One arginine stands out on the face of this target. It is the only residue of the binding site that sits in a helix, and it carries a positive charge beside a patch built mostly from strands and loops. Much of that patch is greasy, with isoleucine, valine and leucine side chains, but a second arginine, a lysine and an aspartate add charge around it. A binder here has to satisfy both characters at once.

The target is a toxin of the RelE/ParE family from an unclassified Cenarchaeum, and the chain shown may be one domain of it. In cells, such toxins are typically held in check by a partner antitoxin.

Target sequence: MTSEVKWILVQSRQYEKHRKRYQHDQNVSKTLCERLKSLQDAKDPERLGDIKVGPLNGAYGTRLSKSVRLLFMVDRGAKIIRLLGIGDHKNVYHHD

The binder is a nanobody, a single antibody domain that usually makes contact through three loops, CDR1, CDR2 and CDR3. Residues are numbered sequentially along each chain, not by an antibody numbering scheme.

Starting nanobody: EVQLVESGGGLVQAGGSLRLSCVASGIDVEDNALAWYRQPPGNERDWVATIYYDTIRYADSVKGRFTVSRDNAKNTLYLQMNSLEPEDTATYYCWDYNNAIWGQGTLVTVSS

The predicted pose of the binder on its target:
């Protein structure tokens, strides 16, 4: 039993919907798994993504493929990474 | 529809205690990452405490004085505030990380 918790990944409802769209895409799913593990283990998860501006100001994005990105936010106080969505920039915003 | 409704705020003297409640609907408090935030008058919201399953974390400014807990049967999140100081004066908000939903807040005023 561990008494210490790494970064906790919290799935938003939008992320859950988006993840289902890609569940049969083996390349996206494999890369997603790798990115999530890297985020959990990172000292500074923000460095694993690029800062976003505009409606998602404060969020970070990292590529899962040429056109697909994982969006996340970092709450350093609670040591939580909130997974916001998966898709290209346009699809993530427009599929609520 | 997800809703969070805070209550239990009021006027209390420094050194006193107060317990805040956040009743949730549309989610189960046992399954979601939930937090208390507070917004002092004229300032931004500050993180206070977070609970997710068995993990509980507190801001340094409240450690040892505040305790977060939940009652799964009542679907309610609590914040027990002890040894209150005037600096604790704020509107306290419940937050659900999974749905990005705030409650409407409950005002706590700590008089010296």
């Amino acid at each position: 039993m561990t008494s210490e918790v790494k970064w906790i990944l919290v799935q938003s409802r939008q992320y859950e919907k988006h993840r289902k769209r890609y569940q049969h895409d083996q390349n996206v799913s494999k890369t997603l798994c790798e990115r999530l593990k890297s985020l959990q283990d990172a000292k500074d998860p923000e460095r694993l993504g690029d800062i976003k501006v505009g409606p998602l100001n404060g969020a970070y994005g990292t590529r899962l493929s040429k056109s697909v990105r994982l969006l996340f936010m970092v709450d350093r106080g609670a040591k939580i990474i909130r997974l916001l969505g998966i898709g290209d920039h346009k699809n993530v915003y427009h599929h609520d | 529809e997800v809703q969070l409704v805070e209550s239990g705020g009021g006027l209390v003297q420094a050194g006193g205690s107060l317990r805040l409640s956040c009743v949730a609907s549309g989610i189960d408090v046992e399954d979601n990452a939930l937090a208390w935030y507070r917004q002092p008058p004229g300032n931004e919201r500050d993180w206070v405490a977070t609970i997710y399953y068995d993990t509980i974390r507190y801001a340094d400014s409240v450690k040892g004085r505040f305790t977060v807990s939940r009652d799964n049967a009542k679907n309610t999140l609590y914040l027990q505030m002890n040894s209150l100081e005037p600096e604790d004066t704020a509107t306290y908000y419940c937050w659900d990380y999974n749905n990005a939903i705030w409650g409407q807040g409950t005002l706590v005023t700590v008089s010296s």

Every structure here was predicted by computer, and every verdict on binding was computed from such structures; nothing was measured in a laboratory.

In the starting model, the binder's Tyr97 and Asn98 in CDR3 met the target's strands, Tyr52, Thr55 and Arg57 in CDR2 gathered around the target's Ile8, and Ala33 and Trp47 filled in between. Each mutant below is compared with the reference, meaning the best design so far.

## Mutant 1: glutamine in place of Tyr97

This mutant, with its single change in CDR3, ranked far worse than the reference, which stayed as it was. In the reference, the ring of Tyr97 lay against the target's Ile80 and Arg82. With glutamine there, the model no longer settled on a clear placement for the binder. A likely reason is that glutamine is polar and has no aromatic ring, so it offers little to a greasy neighbour like Ile80.

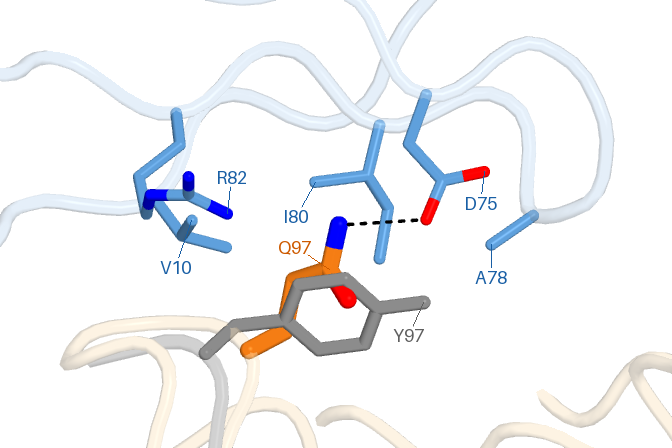
Glutamine (orange) in place of the binder's Tyr97 (gray), near the target's Ile80 and Arg82 (blue). Dashes in these pictures mark polar contacts in a single prediction; the discussion ignores those that don't recur across predictions.

## Mutant 2: arginine in place of Gly26, asparagine in place of Arg57, arginine in place of Asn99

With all three changes together, predicted affinity decreased sharply, and the reference was kept. Gly26 in CDR1 had no lasting contact with the target. Arg57 in CDR2 lay along Ile8 and hydrogen-bonded to the target's backbone at Ala78 and Lys79, while Asn99 in CDR3 only just reached Arg13. None of the new residues could be placed with confidence. The shorter asparagine may have given up Arg57's reach, and a new arginine near Arg13 would put like charges close together, but the trial cannot separate the three changes.

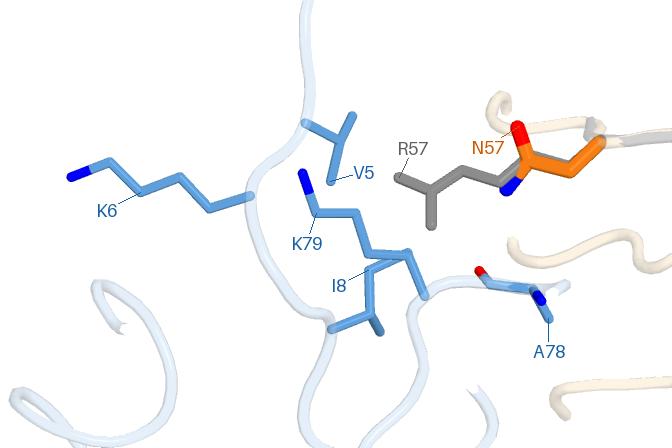
Asparagine in place of the binder's Arg57, laid onto the earlier design's pose, near the target's Ile8, Ala78 and Lys79.

## Mutant 3: isoleucine in place of Thr50, tryptophan in place of Tyr52, tryptophan in place of Tyr97

This triple mutant was a far poorer predicted binder, so nothing was carried forward. Thr50 had made slight contact with Ala78 and Ile80, Tyr52 had covered Ile8, and Tyr97 had covered Ile80 and Arg82. After the changes, the model gave no dependable position for any of them. All three new side chains are greasy, so lost greasiness is not the explanation. Tryptophan's extra bulk at two contact positions may have been hard to fit, though no single change can be blamed.

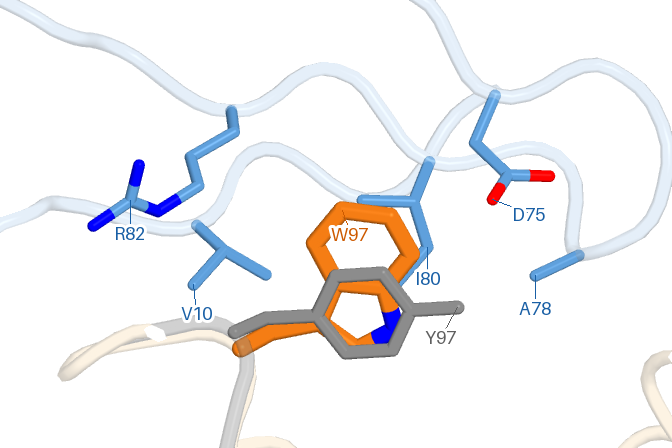
Tryptophan in place of the binder's Tyr97, near the target's Ile80 and Arg82.

## Mutant 4: aspartate in place of Asn99

This mutant ranked better than the reference and replaced it. Asn99, in CDR3, had only skimmed the target's Arg13. The aspartate sat firmly against that arginine and formed a salt bridge with it. The two side chains are close in size, but aspartate carries a negative charge, which plausibly suits a positively charged neighbour. Aspartate at 99 was carried forward.

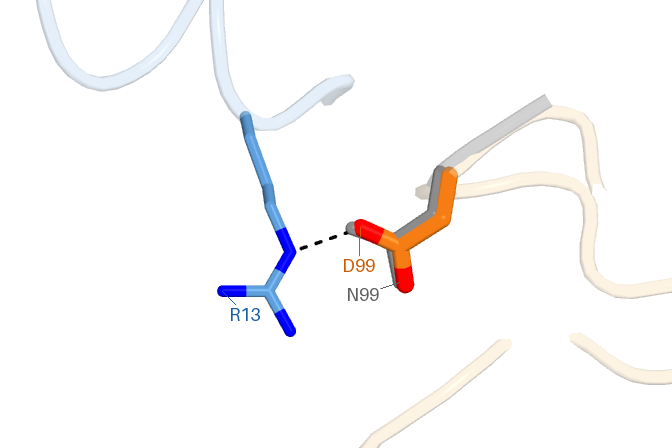
Aspartate in place of the binder's Asn99, near the target's Arg13.

## Mutant 5: glutamine in place of Tyr97

The change from the first mutant was made again, now alongside Asp99, and the modelled interaction again became far weaker. The reference stayed. In it, Tyr97 touched Val10 and Ile80, and its backbone hydrogen-bonded to Arg82. With glutamine, the predicted placement was lost once more. The same inference holds: a polar chain without a ring is a poor substitute beside Val10 and Ile80, and the salt bridge at 99 did not make up for it.

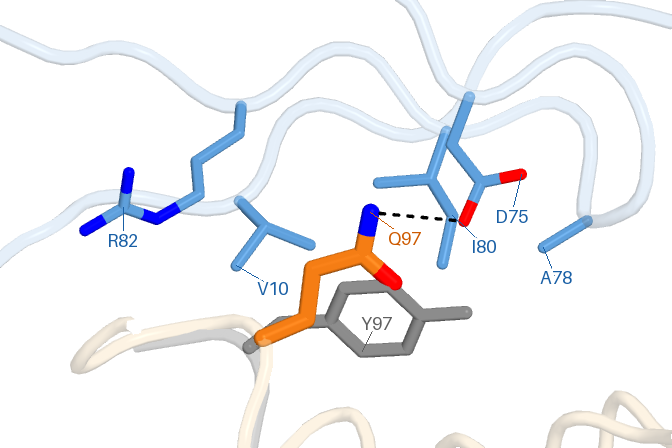
Glutamine in place of the binder's Tyr97 in the design carrying Asp99, near the target's Val10, Ile80 and Arg82.

## Mutant 6: histidine in place of Asn32, phenylalanine in place of Tyr97, glutamine in place of Asn98

Together these changes made a poorer predicted binder, and the reference was retained. Position 32, in CDR1, had no steady contact before or after. Phenylalanine kept a ring at 97 and rested against Asp75, Ala78 and Ile80, but the backbone hydrogen bond to Arg82 was gone. Glutamine at 98 still touched Val10, yet lost the hydrogen bond that Asn98's side chain had made to the backbone of Gln11, along with a backbone-to-backbone bond with Arg13. Arg57 also lost its bond to Ala78. Fewer hydrogen bonds may explain the drop, but the share of each change is unknown.

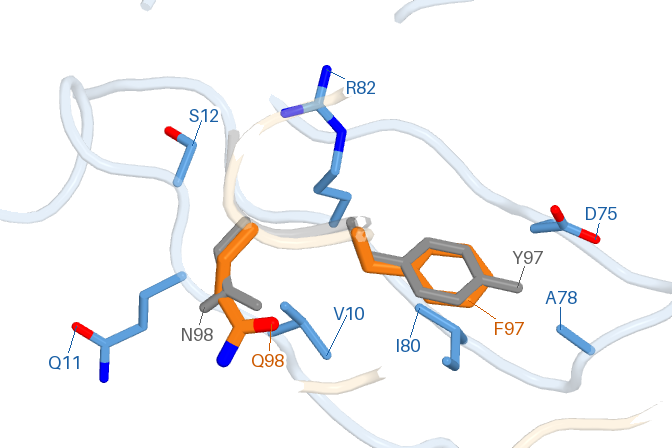
Phenylalanine in place of the binder's Tyr97 and glutamine in place of its Asn98, near the target's Val10, Gln11 and Ile80.

## Mutant 7: serine in place of Arg57

Predicted affinity decreased with this single change in CDR2, and Arg57 was kept. In the reference, its long side chain hydrogen-bonded to the target's backbone at Lys6, Ala78 and Lys79 while lying against Ile8. Serine managed only a glancing contact with Ala78. The simplest inference is size: serine is too short to reach what arginine reached.

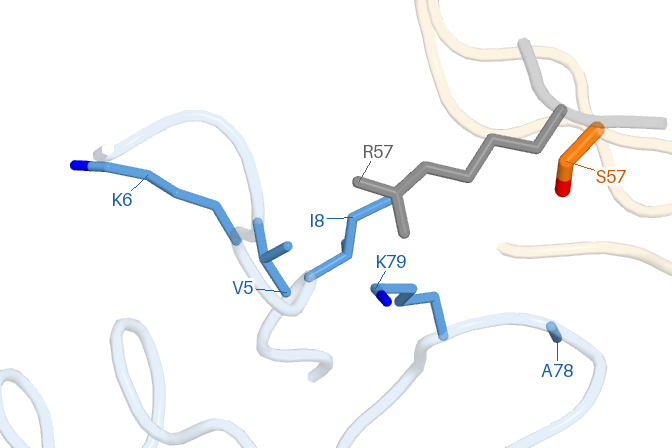
Serine in place of the binder's Arg57, near the target's Lys6, Ile8, Ala78 and Lys79.

## Mutant 8: tyrosine in place of Asp99

This mutant ranked worse than the reference, so Asp99 stayed. Aspartate had both touched Arg13 and formed a salt bridge with it. Tyrosine still rested against Arg13, but without a negative charge it could not form the salt bridge. The much larger ring may also have fitted less comfortably in this spot, though the contacts do not show which difference mattered.

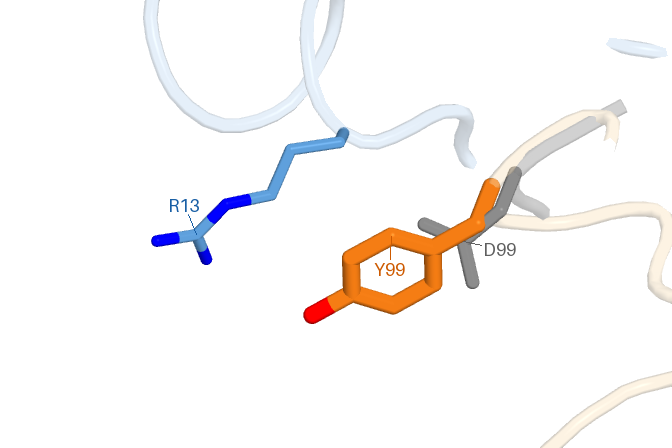
Tyrosine in place of the binder's Asp99, near the target's Arg13.

## Mutant 9: leucine in place of Thr50

The modelled interaction got stronger, and this mutant became the new reference. Thr50, in CDR2, had made only light contact with Ala78 and Ile80; leucine settled fully against both. Leucine is larger and greasier than threonine, which probably suits these two nonpolar neighbours. The isoleucine tried here earlier came with two other changes, so that result does not conflict with this one. Leucine at 50 was carried forward with Asp99.

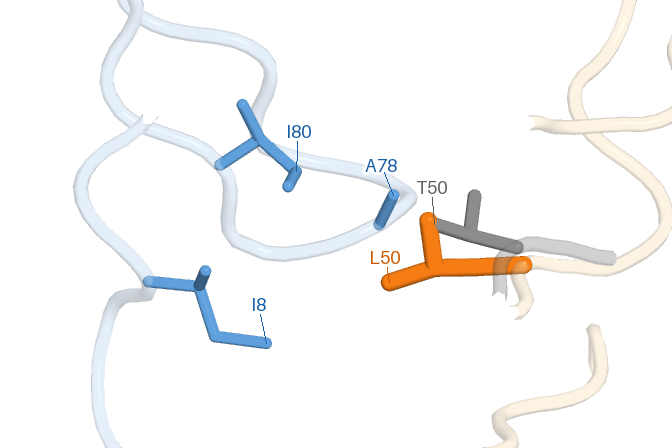
Leucine in place of the binder's Thr50, near the target's Ala78 and Ile80.

## Mutant 10: tyrosine in place of Ile56, phenylalanine in place of Trp95, serine in place of Ala100

This triple mutant was a better predicted binder than the reference, and all three changes were carried forward. Position 56, in CDR2, had no steady contact before or after. In CDR3, Trp95 had made none either, but phenylalanine there lay against Arg82, and serine at 100 gained a hydrogen bond with the same arginine, where alanine had only brushed it. There were losses too: Tyr37's hydrogen bond to Asp75, Tyr52's contact with Val10 and Thr55's contact with Ile8. The new contacts with Arg82 may have outweighed these, but the trial does not show which change helped.

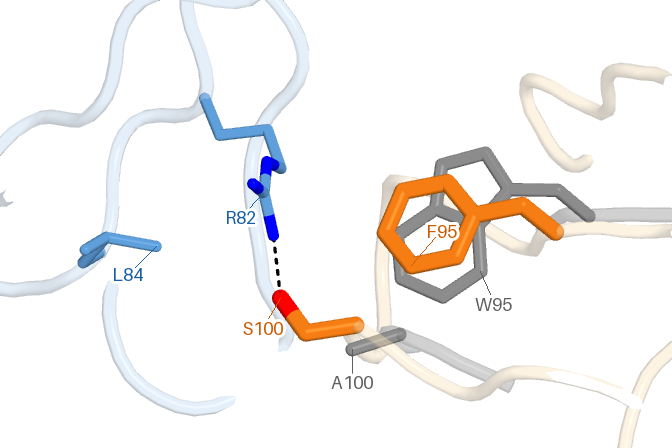
Phenylalanine in place of the binder's Trp95 and serine in place of its Ala100, near the target's Arg82 and Leu84.

## Mutant 11: leucine in place of Asp28

This mutant ranked level with the reference, which was left unchanged. Asp28 lies in CDR1 and had no steady contact with the target; neither did leucine. Swapping a charged side chain for a greasy one probably mattered little because nothing on the target was near enough to respond.

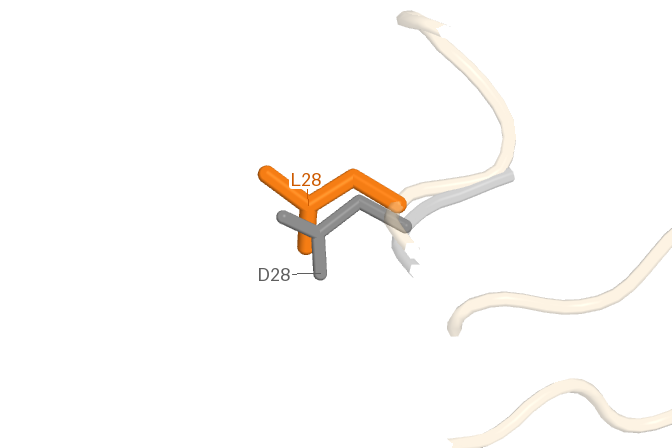
Leucine in place of the binder's Asp28, with no target residue close enough to be drawn.

## Mutant 12: tyrosine in place of Asp31

Predicted affinity was essentially unchanged, and Asp31 was kept. This is another CDR1 position without lasting contact, and even a large aromatic side chain did not create one. The likely reason is again distance from the target.

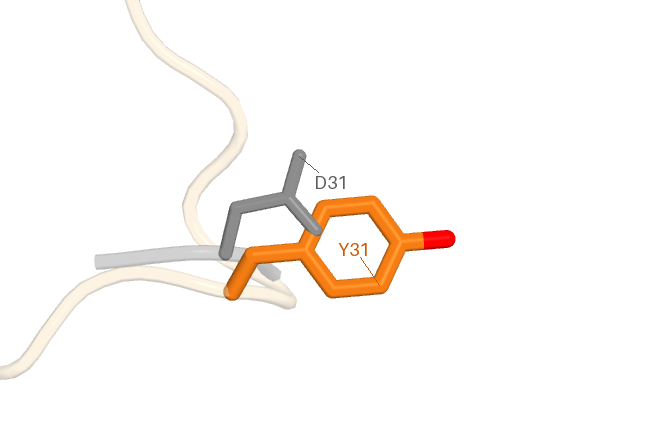
Tyrosine in place of the binder's Asp31, with no target residue close enough to be drawn.

## Mutant 13: glutamine in place of Arg57

The modelled interaction got weaker, and Arg57 stayed in the reference. There it hydrogen-bonded to the target's backbone at Lys6 and Ala78 and lay against Ile8. Glutamine, which is polar and longer than serine, still only grazed Ile8 and Ala78, with no hydrogen bond. Polarity alone therefore seems not to be enough here; arginine's greater length probably matters.

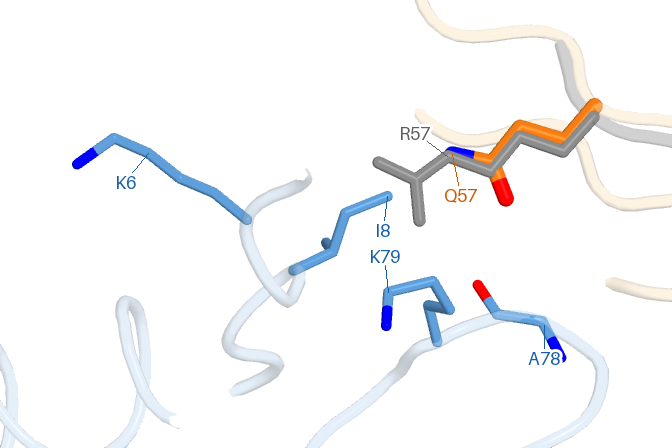
Glutamine in place of the binder's Arg57, near the target's Lys6, Ile8 and Ala78.

## Mutant 14: lysine in place of Asp28

This mutant and the reference ranked about equally, so the reference stood. Here a negative charge was exchanged for a positive one, yet position 28 had no steady contact either way. Like the leucine result, this suggests that the site is indifferent to what sits there.

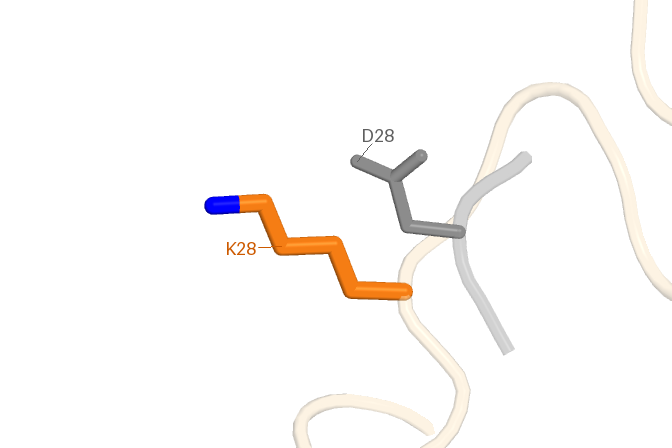
Lysine in place of the binder's Asp28, with no target residue close enough to be drawn.

## Mutant 15: glutamine in place of Asp99

The prediction hardly moved, and Asp99 was retained. Aspartate's salt bridge with Arg13 disappeared, leaving glutamine in only slight contact with that arginine. On contacts alone, a loss might have been expected, and they do not explain why none appeared. In this later reference, at least, the salt bridge does not look essential.

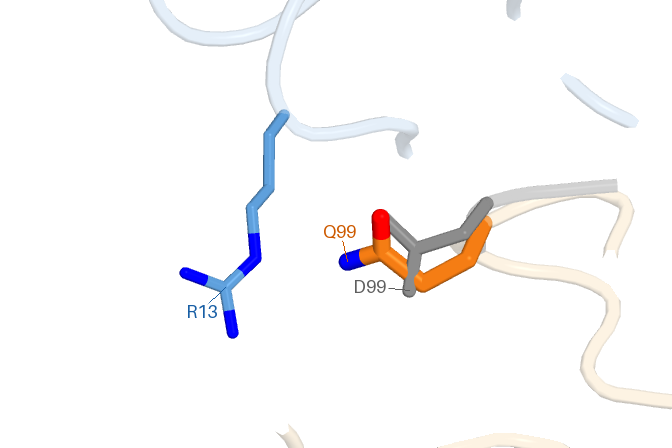
Glutamine in place of the binder's Asp99, near the target's Arg13.

## Mutant 16: asparagine in place of Tyr52

This mutant ranked worse than the reference, and Tyr52 was kept. Its ring, in CDR2, had covered Ile8, whereas asparagine scarcely met it. Asp99 gained closer contact with Arg13, but that did not rescue the ranking. Asparagine is smaller, polar and not aromatic, so it probably covers a greasy isoleucine less well.

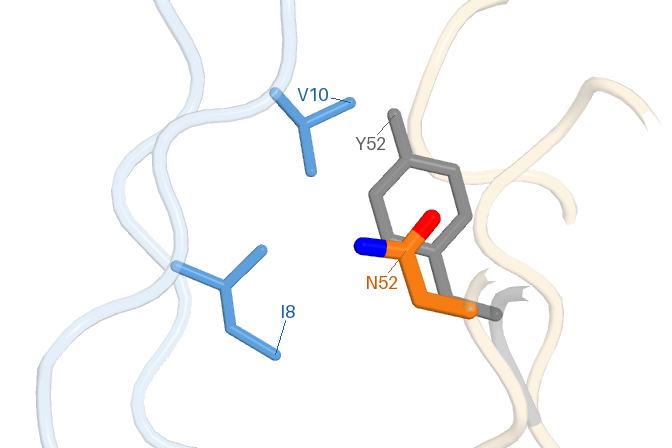
Asparagine in place of the binder's Tyr52, near the target's Ile8 and Val10.

## The best design

The overall best was the tenth mutant. It differs from the start by leucine at 50, tyrosine at 56, phenylalanine at 95, aspartate at 99 and serine at 100. It ranked far better than the starting nanobody, and its interface was modelled with confidence, though whether it truly binds remains unknown.

Final nanobody: EVQLVESGGGLVQAGGSLRLSCVASGIDVEDNALAWYRQPPGNERDWVALIYYDTYRYADSVKGRFTVSRDNAKNTLYLQMNSLEPEDTATYYCFDYNDSIWGQGTLVTVSS

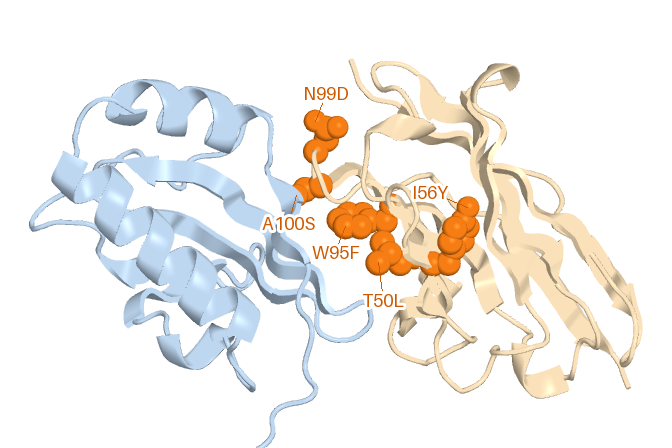
The whole final complex, with the target in pale blue, the nanobody in pale orange, and the side chains that differ from the start as orange spheres.

## What this target wants from a binder

The predictions favor a binder that covers the greasy strands and reaches the backbone at their edge. Position 97 is the clearest case: tyrosine, set against Ile80 and Arg82, was the best choice tried. Glutamine failed badly there twice, while phenylalanine and tryptophan appeared only in mutants with other changes, so their own effects stay open. Position 52 wants a side chain that covers Ile8; tyrosine does so, asparagine does not, and tryptophan was never tested alone. At 50, leucine is favored over threonine because it fills the space beside Ala78 and Ile80.

Position 57 calls for a long side chain that can hydrogen-bond to the target's backbone, and arginine did this where serine and glutamine fell short. Asn98 also bonds to the target's backbone, at Gln11, and seems worth keeping, though its replacement was tried only in company.

Facing Arg13, position 99 favored aspartate over asparagine and tyrosine, but glutamine later did about as well, so a negative charge looks useful rather than required. Near Arg82, phenylalanine at 95 and serine at 100 are reasonable choices, with the caution that they arrived together with tyrosine at 56.

What to avoid is mainly short or polar replacements where tyrosine covers greasy residues, and short ones where arginine reaches for the backbone. Changes at 28 and 31 in CDR1, far from the target, made little difference in the predictions, so effort is better spent on CDR2 and CDR3.